Client: How does a nanobody grip a largely helical surface where acidic and basic side chains surround a few nonpolar ones? My target is a CMP/dCMP-type deaminase domain-containing protein from rosids.

Target sequence: MEHDAAAISANAVEDRDHKFLAIAVEESYKGVECGDGYPYGAVIVRNDEVIVSSHNMVLRNKDSSAHAEMIAIREASQKLDQIELPECEIYASCEPCPMCFGAIHFSKIKRLVYGAKAEAAGSIGFSSFIGDAWKDAGFPKLEIKKIDDSGAEQVFEKTKDKFK

Starting nanobody: QVQLQESGGGLVQAGGSLRLSCAASGSVSSIIFTGWYRQAPGKQRELLASINSYGYIRYADSVKDRFTISRDNAKNTVYLQINSLKPEDTAVYYCNSVTYATSSTVGDYWGQGTQVTVSS

Here is the predicted structure of the unmutated complex.
């Protein structure tokens, strides 16, 4: 009984995480398709409700810091009328860069789930140099989870011809 | 706004097959994710299979050898083929879709469900 209940609860969390991560992956495709930016998406969730979904806008905004996570955090703070987001989780199609990890930290977001490791961006010419930097920076209150079977890593291969 | 209608359930003998359909209407171009769930009496709802707008398919381990999800975009319908049915597959089967809504928000929609009953 207790063991079965714990397993059911873990499956429910896994299922919801896949659902929310799928939204972030879809945002990464949408951003490329519409010309807004590179193939990165992010979703901020509070109490199982999506607050915002966003994608990279570096190209549209001519702003090298307009990463999906940065846009999502800014928009979530505006929508919730809050400086900090301690009730929120963030889902990123790809492992955040050090800038975005810093923003997640300062916003007090309690949990990060991501799909693709940073090395997957090599298909569009990006360096994987910054992919593991967050592990050494010490974000002790941030729970971090990677989901391997989301299809997020395929995004870079499927969009690479847009970035030659 | 999206509305979902399941069909294809019914009574089937053990070992049999059914094809469940989830027909979507309304703002169907905004659908990001469609999943098939089931719920037996007294149990929690469980995700069986899902398909994303970019074509990525995922199955629960318990059903991946017997169930197949597919999509017909022309009909705005997602199917769940359920084969080699067992009495423990008896449940109400639901489809769920997640959509874009205005201003970077999403909608989360459920159908009414279709009963599947497997007799031994």
């Amino acid at each position: 009984m207790e063991h079965d209940a714990a397993a059911i609860s873990a499956n429910a969390v896994e299922d919801r995480d896949h659902k929310f991560l799928a939204i972030a992956v879809e945002e990464s495709y949408k951003g490329v398709e519409c010309g807004d930016g590179y193939p990165y998406g992010a979703v901020i969730v509070r109490n199982d409700e999506v607050i915002v979904s966003s994608h990279n806008m570096v190209l549209r905004n001519k702003d090298s810091s307009a990463h999906a996570e940065m846009i999502a955090i800014r928009e979530a703070s505006q929508k919730l009328d809050q400086i900090e987001l301690p009730e929120c989780e963030i889902y990123a199609s790809c492992e955040p860069c050090p800038m975005c990890f810093g923003a997640i930290h300062f916003s007090k977001i309690k949990r990060l789930v991501y799909g693709a490791k940073a090395e997957a961006a090599g298909s569009i010419g990006f360096s994987s140099f910054i992919g593991d930097a967050w592990k050494d920076a010490g974000f002790p209150k941030l729970e971090i989870k990677k989901i391997d079977d989301s299809g997020a890593e395929q995004v870079f291969e499927k969009t690479k011809d847009k970035f030659k | 706004q999206v509305q979902l209608q399941e069909s294809g359930g019914g009574l089937v003998q053990a070992g049999g097959s059914l094809r469940l359909s989830c027909a979507a209407s309304g703002s169907v171009s905004s659908i990001i994710f469609t999943g098939w769930y089931r719920q037996a009496p007294g149990k929690q709802r469980e995700l069986l299979a899902s398909i994303n707008s970019y074509g990525y398919i995922r199955y629960a381990d318990s059903v991946k050898d017997r169930f197949t999800i597919s999509r017909d975009n022309a009909k705005n319908t997602v199917y769940l083929q359920i084969n080699s049915l067992k009495p423990e597959d008896t449940a109400v089967y639901y489809c769920n879709s997640v959509t874009y809504a205005t201003s970077s928000t999403v909608g989360d929609y459920w159908g009414q469900g279709t009963q599947v009953t497997v007799s031994s």

Consultant: It has to cover exposed hydrocarbon, such as target A22 and I23, while leaving nearby charges, such as K19 and E26, with partners or access to water. Every structure, gain, loss and tie we discuss is a computational estimate, not a measurement. Numbering runs sequentially along each chain, with no antibody scheme, and mutations are always in the binder.

Client: What does Y56R in CDR2 do to the starting design?

Consultant: The variant scores below it. Y56 lies against the target loop of D149, S150 and G151. Arginine could in principle pair with that aspartate, but the variant's binding position is too uncertain to explain the drop.

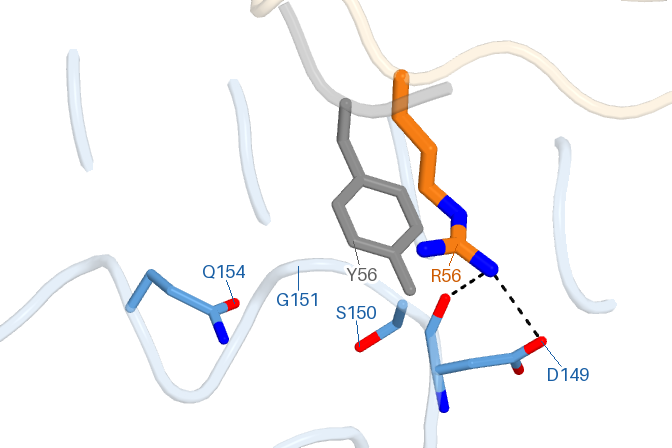
Y56R beside target D149, S150, G151 and Q154, with the old side chain gray, the new one orange and target residues blue. Each close-up shows one of several predicted models, with close polar atoms joined by dashes; a bond that most other predictions lack is treated as absent in the text.

Client: And N96Y in CDR3?

Consultant: The modelled interface deteriorates sharply. N96 hydrogen-bonds to target K19, and a much larger tyrosine may be unable to preserve that geometry. This is an inference, since the variant has no reliable placement.

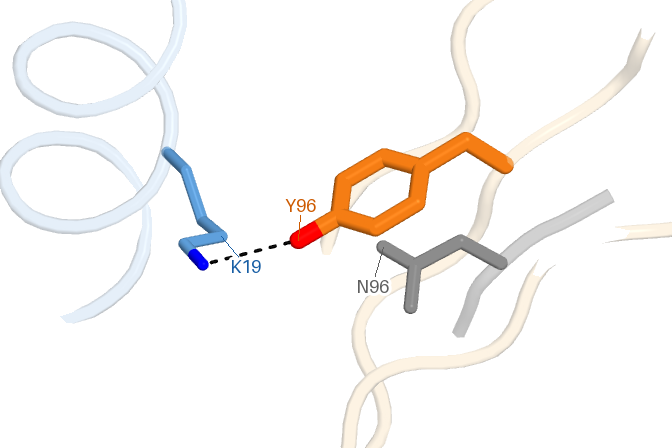
N96Y with target K19.

Client: What about Y54W in CDR2?

Consultant: It is expected to be a weaker binder. Y54 rests on target V25 and Y29 and hydrogen-bonds to the backbone of S150. Tryptophan adds bulk and lacks the hydroxyl, and either could matter, but its contacts cannot be predicted dependably.

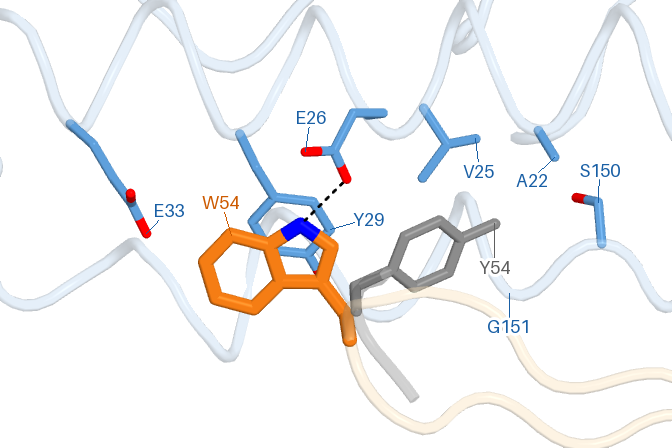
Y54W among target A22, V25, E26, Y29, E33, S150 and G151.

Client: How does Y100L in CDR3 compare?

Consultant: It is predicted to boost binding greatly, and becomes the current lead. Tyrosine lies against target E26 and K30, whereas leucine meets I23, E26 and E27. Its compact, branched side chain probably suits nonpolar I23 and the carbon stems of the glutamates.

Other contacts move too. Binder Y37 replaces L47 against target D15 and forms a hydrogen bond there, while Y54 leaves target V25 and S150 and bonds to E33. The gain may therefore extend beyond the leucine itself.

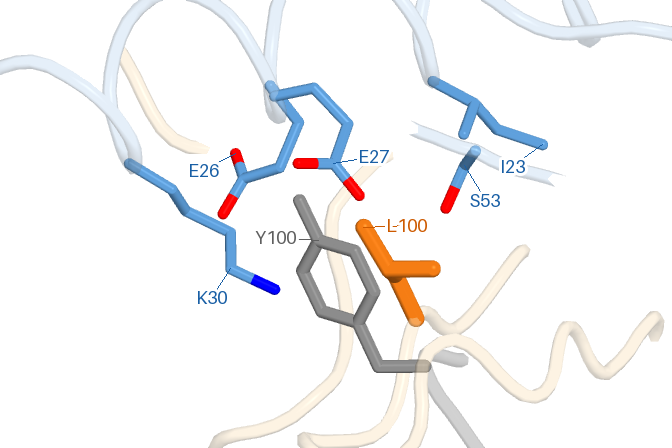
Y100L near target I23, E26, E27, K30 and S53.

Client: With L100 in place, what does Y54R do?

Consultant: The modelled interface improves, making Y100L+Y54R the current lead. Arginine keeps the tyrosine's contact with target Y29 and the backbone hydrogen bond to K158. In place of a hydrogen bond to E33, it forms salt bridges with both E26 and E33, so charge pairing is the likely benefit. Elsewhere, binder F33 reaches target A22, and L47 takes D15 back from Y37.

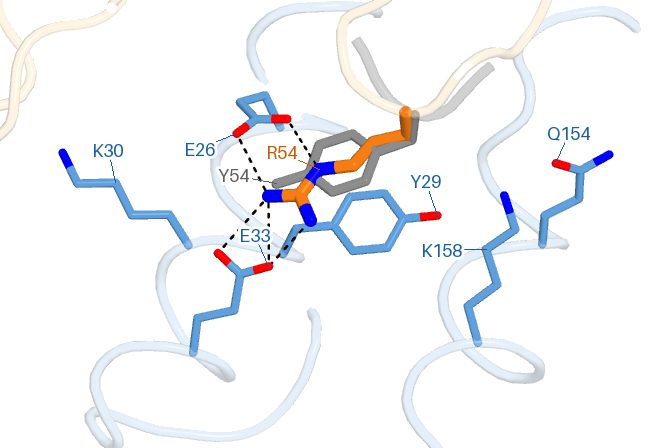
Y54R among target E26, Y29, K30, E33, Q154 and K158.

Client: What happens with I32W in CDR1?

Consultant: That is expected to reduce affinity. Isoleucine touches target I23 and E26; tryptophan also reaches E27 and K30, but the nanobody shifts. Although new contacts form, including a salt bridge from binder R58 to target D15, R54 loses its bridge to E33, and Y56 and L47 each lose a hydrogen bond. The larger ring seems to gain coverage at its neighbours' expense.

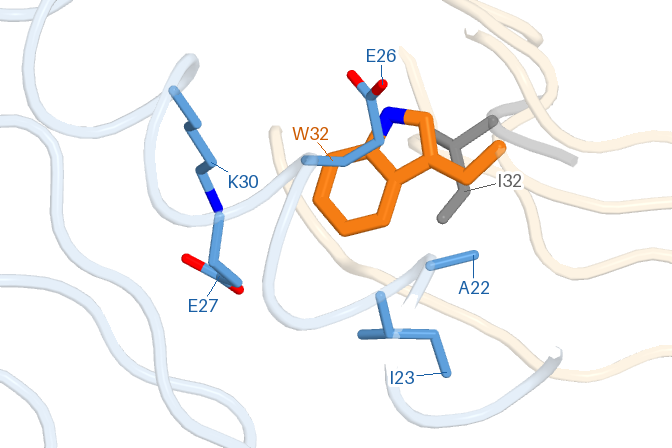
I32W with target A22, I23, E26, E27 and K30.

Client: How does Y56R behave in the current lead?

Consultant: It scores about level, so Y56 stays. Tyrosine now hydrogen-bonds to target D149 and lies along D149, S150, G151 and Q154. Arginine bonds to the D149 backbone and touches S150 and G151, without forming a salt bridge. Binder R58 gains one with target D15, while a few other contacts lapse. This mutation scores lower in the starting design, so its effect apparently depends on the surrounding interface.

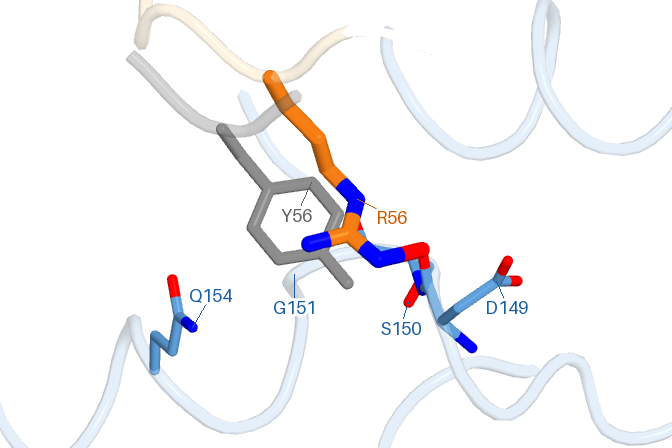
Y56R in the current lead, with target D149, S150, G151 and Q154.

Client: And F33L in CDR1?

Consultant: This variant scores above the current lead and replaces it, giving Y100L+Y54R+F33L. Both side chains contact target K19 and A22, and leucine may simply fit more comfortably. Binder Y37 regains target D15 from L47, while R58 loses its salt bridge with D149. These exchanges do not clearly account for the gain.

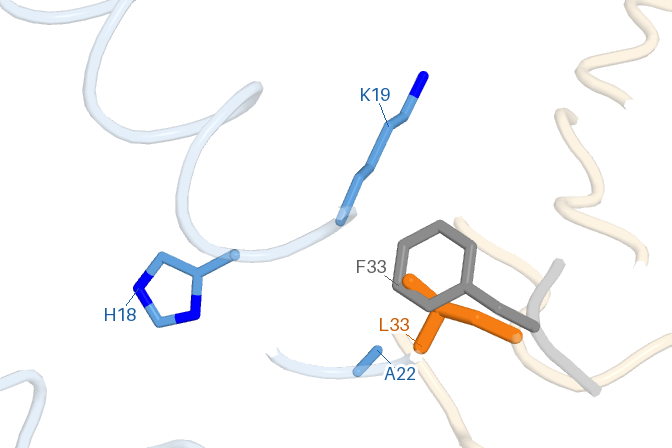
F33L beside target H18, K19 and A22.

Client: What does D108Q in CDR3 change?

Consultant: Expected affinity holds steady, and D108 is retained. Its salt bridge with target K19 gives way to a hydrogen bond and close contact from glutamine, and binder Y37 also bonds to that lysine. Neutral partners may compensate for the missing charge.

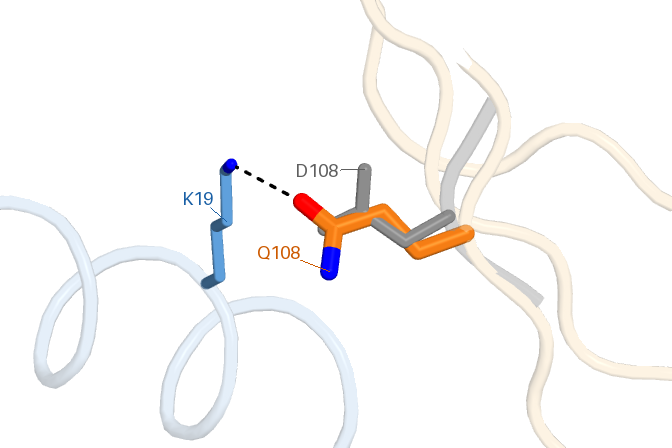
D108Q with target K19.

Client: And D108Y at the same position?

Consultant: Again, predicted binding is about the same, so it is not adopted. Tyrosine gives up the salt bridge and only grazes target K19, F20, I23 and V50, while binder S104 adds a hydrogen bond to the backbone of target S53. Both replacements suggest that the bridge is dispensable, perhaps because water competes well for those charges.

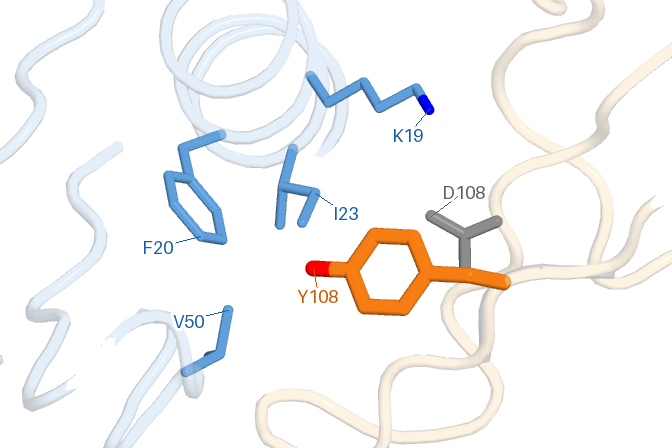
D108Y near target K19, F20, I23 and V50.

Client: What is the prediction for I32R?

Consultant: It is predicted to diminish binding severely. I32 sits against target I23 and E26. Arginine might seem a partner for the glutamate, but it puts a long, charged group beside a nonpolar residue, and binder R54 already pairs with E26. Poor fit is plausible, though no trustworthy arrangement emerges to confirm it.

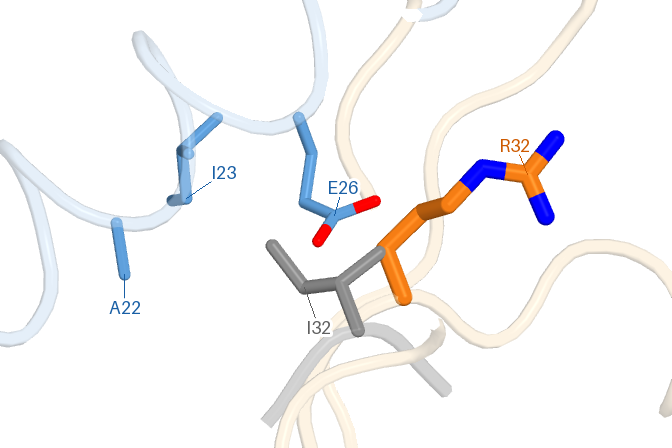
I32R with target A22, I23 and E26.

Client: How about I32V?

Consultant: The modelled interface is essentially as good as before, and I32 remains. Valine, one carbon shorter, keeps target E26 and touches A22 instead of I23. The bond from binder S104 to the backbone of target S53 appears here too. Taken together, the variants suggest that position 32 prefers a compact aliphatic side chain.

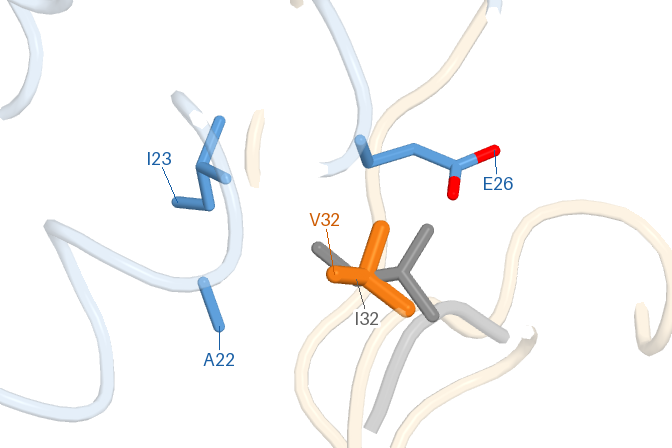
I32V with target A22, I23 and E26.

Client: What does S104N in CDR3 do?

Consultant: It roughly ties with the current lead and is not kept. Binder S104 hydrogen-bonds to target S53 on a strand, whereas asparagine merely brushes that residue and E27. The bond seems to contribute little.

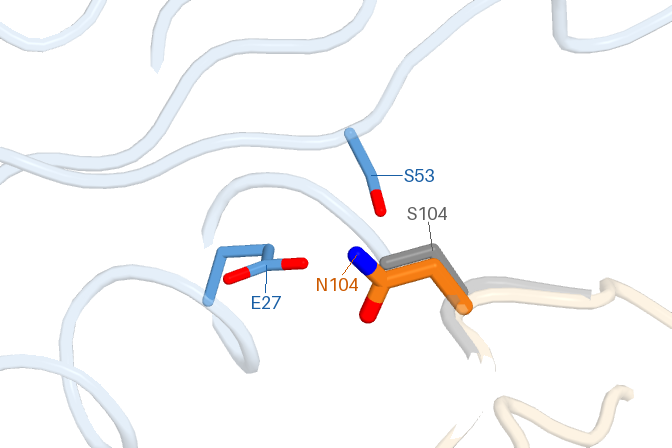
S104N near target E27 and S53.

Client: And S104T?

Consultant: Little change in affinity is expected, so serine stays. Threonine preserves a hydroxyl, yet also loses the hydrogen bond and only skims target E27 and S53. That supports reading this position as a tolerant edge of the interface.

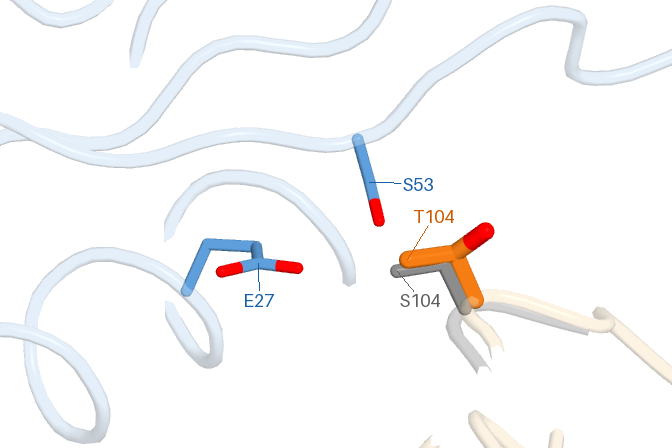
S104T near target E27 and S53.

Client: What about S53R, at the binder's own S53 in CDR2?

Consultant: It scores much the same as the current lead. A hydrogen bond to target E26 becomes a salt bridge, with no evident benefit. Since binder R54 already pairs with that glutamate, another positive charge may have little to add.

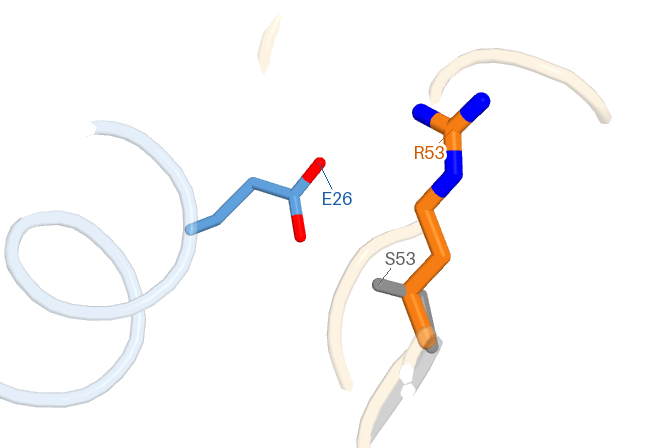
Binder S53R with target E26.

Client: Which design comes out best overall?

Consultant: Y100L+Y54R+F33L. It has a confidently modelled interface and is expected to be a much stronger binder than the start, although real binding is unknown.

Final sequence: QVQLQESGGGLVQAGGSLRLSCAASGSVSSIILTGWYRQAPGKQRELLASINSRGYIRYADSVKDRFTISRDNAKNTVYLQINSLKPEDTAVYYCNSVTLATSSTVGDYWGQGTQVTVSS

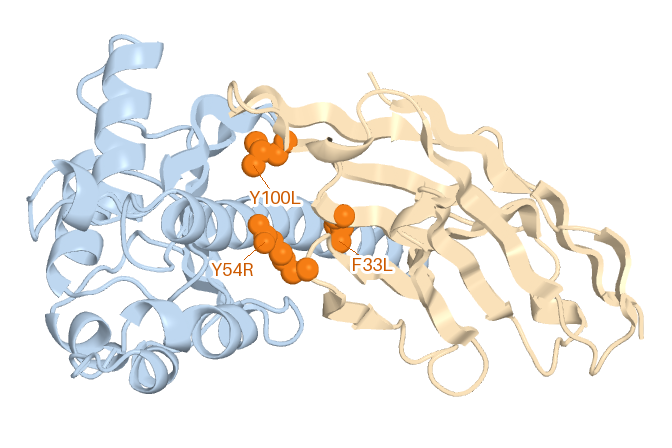
The whole final complex, with the target pale blue, the binder pale orange and side chains that differ from the start as orange spheres.

Client: So what does this target want from a binder?

Consultant: The predictions favor compact aliphatic side chains over the helix bearing target K19, A22 and I23: leucine at binder positions 100 and 33, and isoleucine or valine at 32. They also favor arginine at 54, where it can reach both target E26 and E33.

Around that core, they support keeping binder N96 as a small polar partner for target K19, and Y56 against the loop from D149 to G151. Binder Y37, Q44, R58, V98 and V106 also make contacts, but no variant tests them. Positions 53, 104 and 108 tolerate the replacements considered, without gaining from them.

The predictions argue against tryptophan or arginine at 32, tyrosine at 96 and, at least in the starting design, tryptophan at 54. Nor do they reward arginine merely for being near an acid: it helps where it engages two glutamates, and brings no gain at 32, 53 or 56.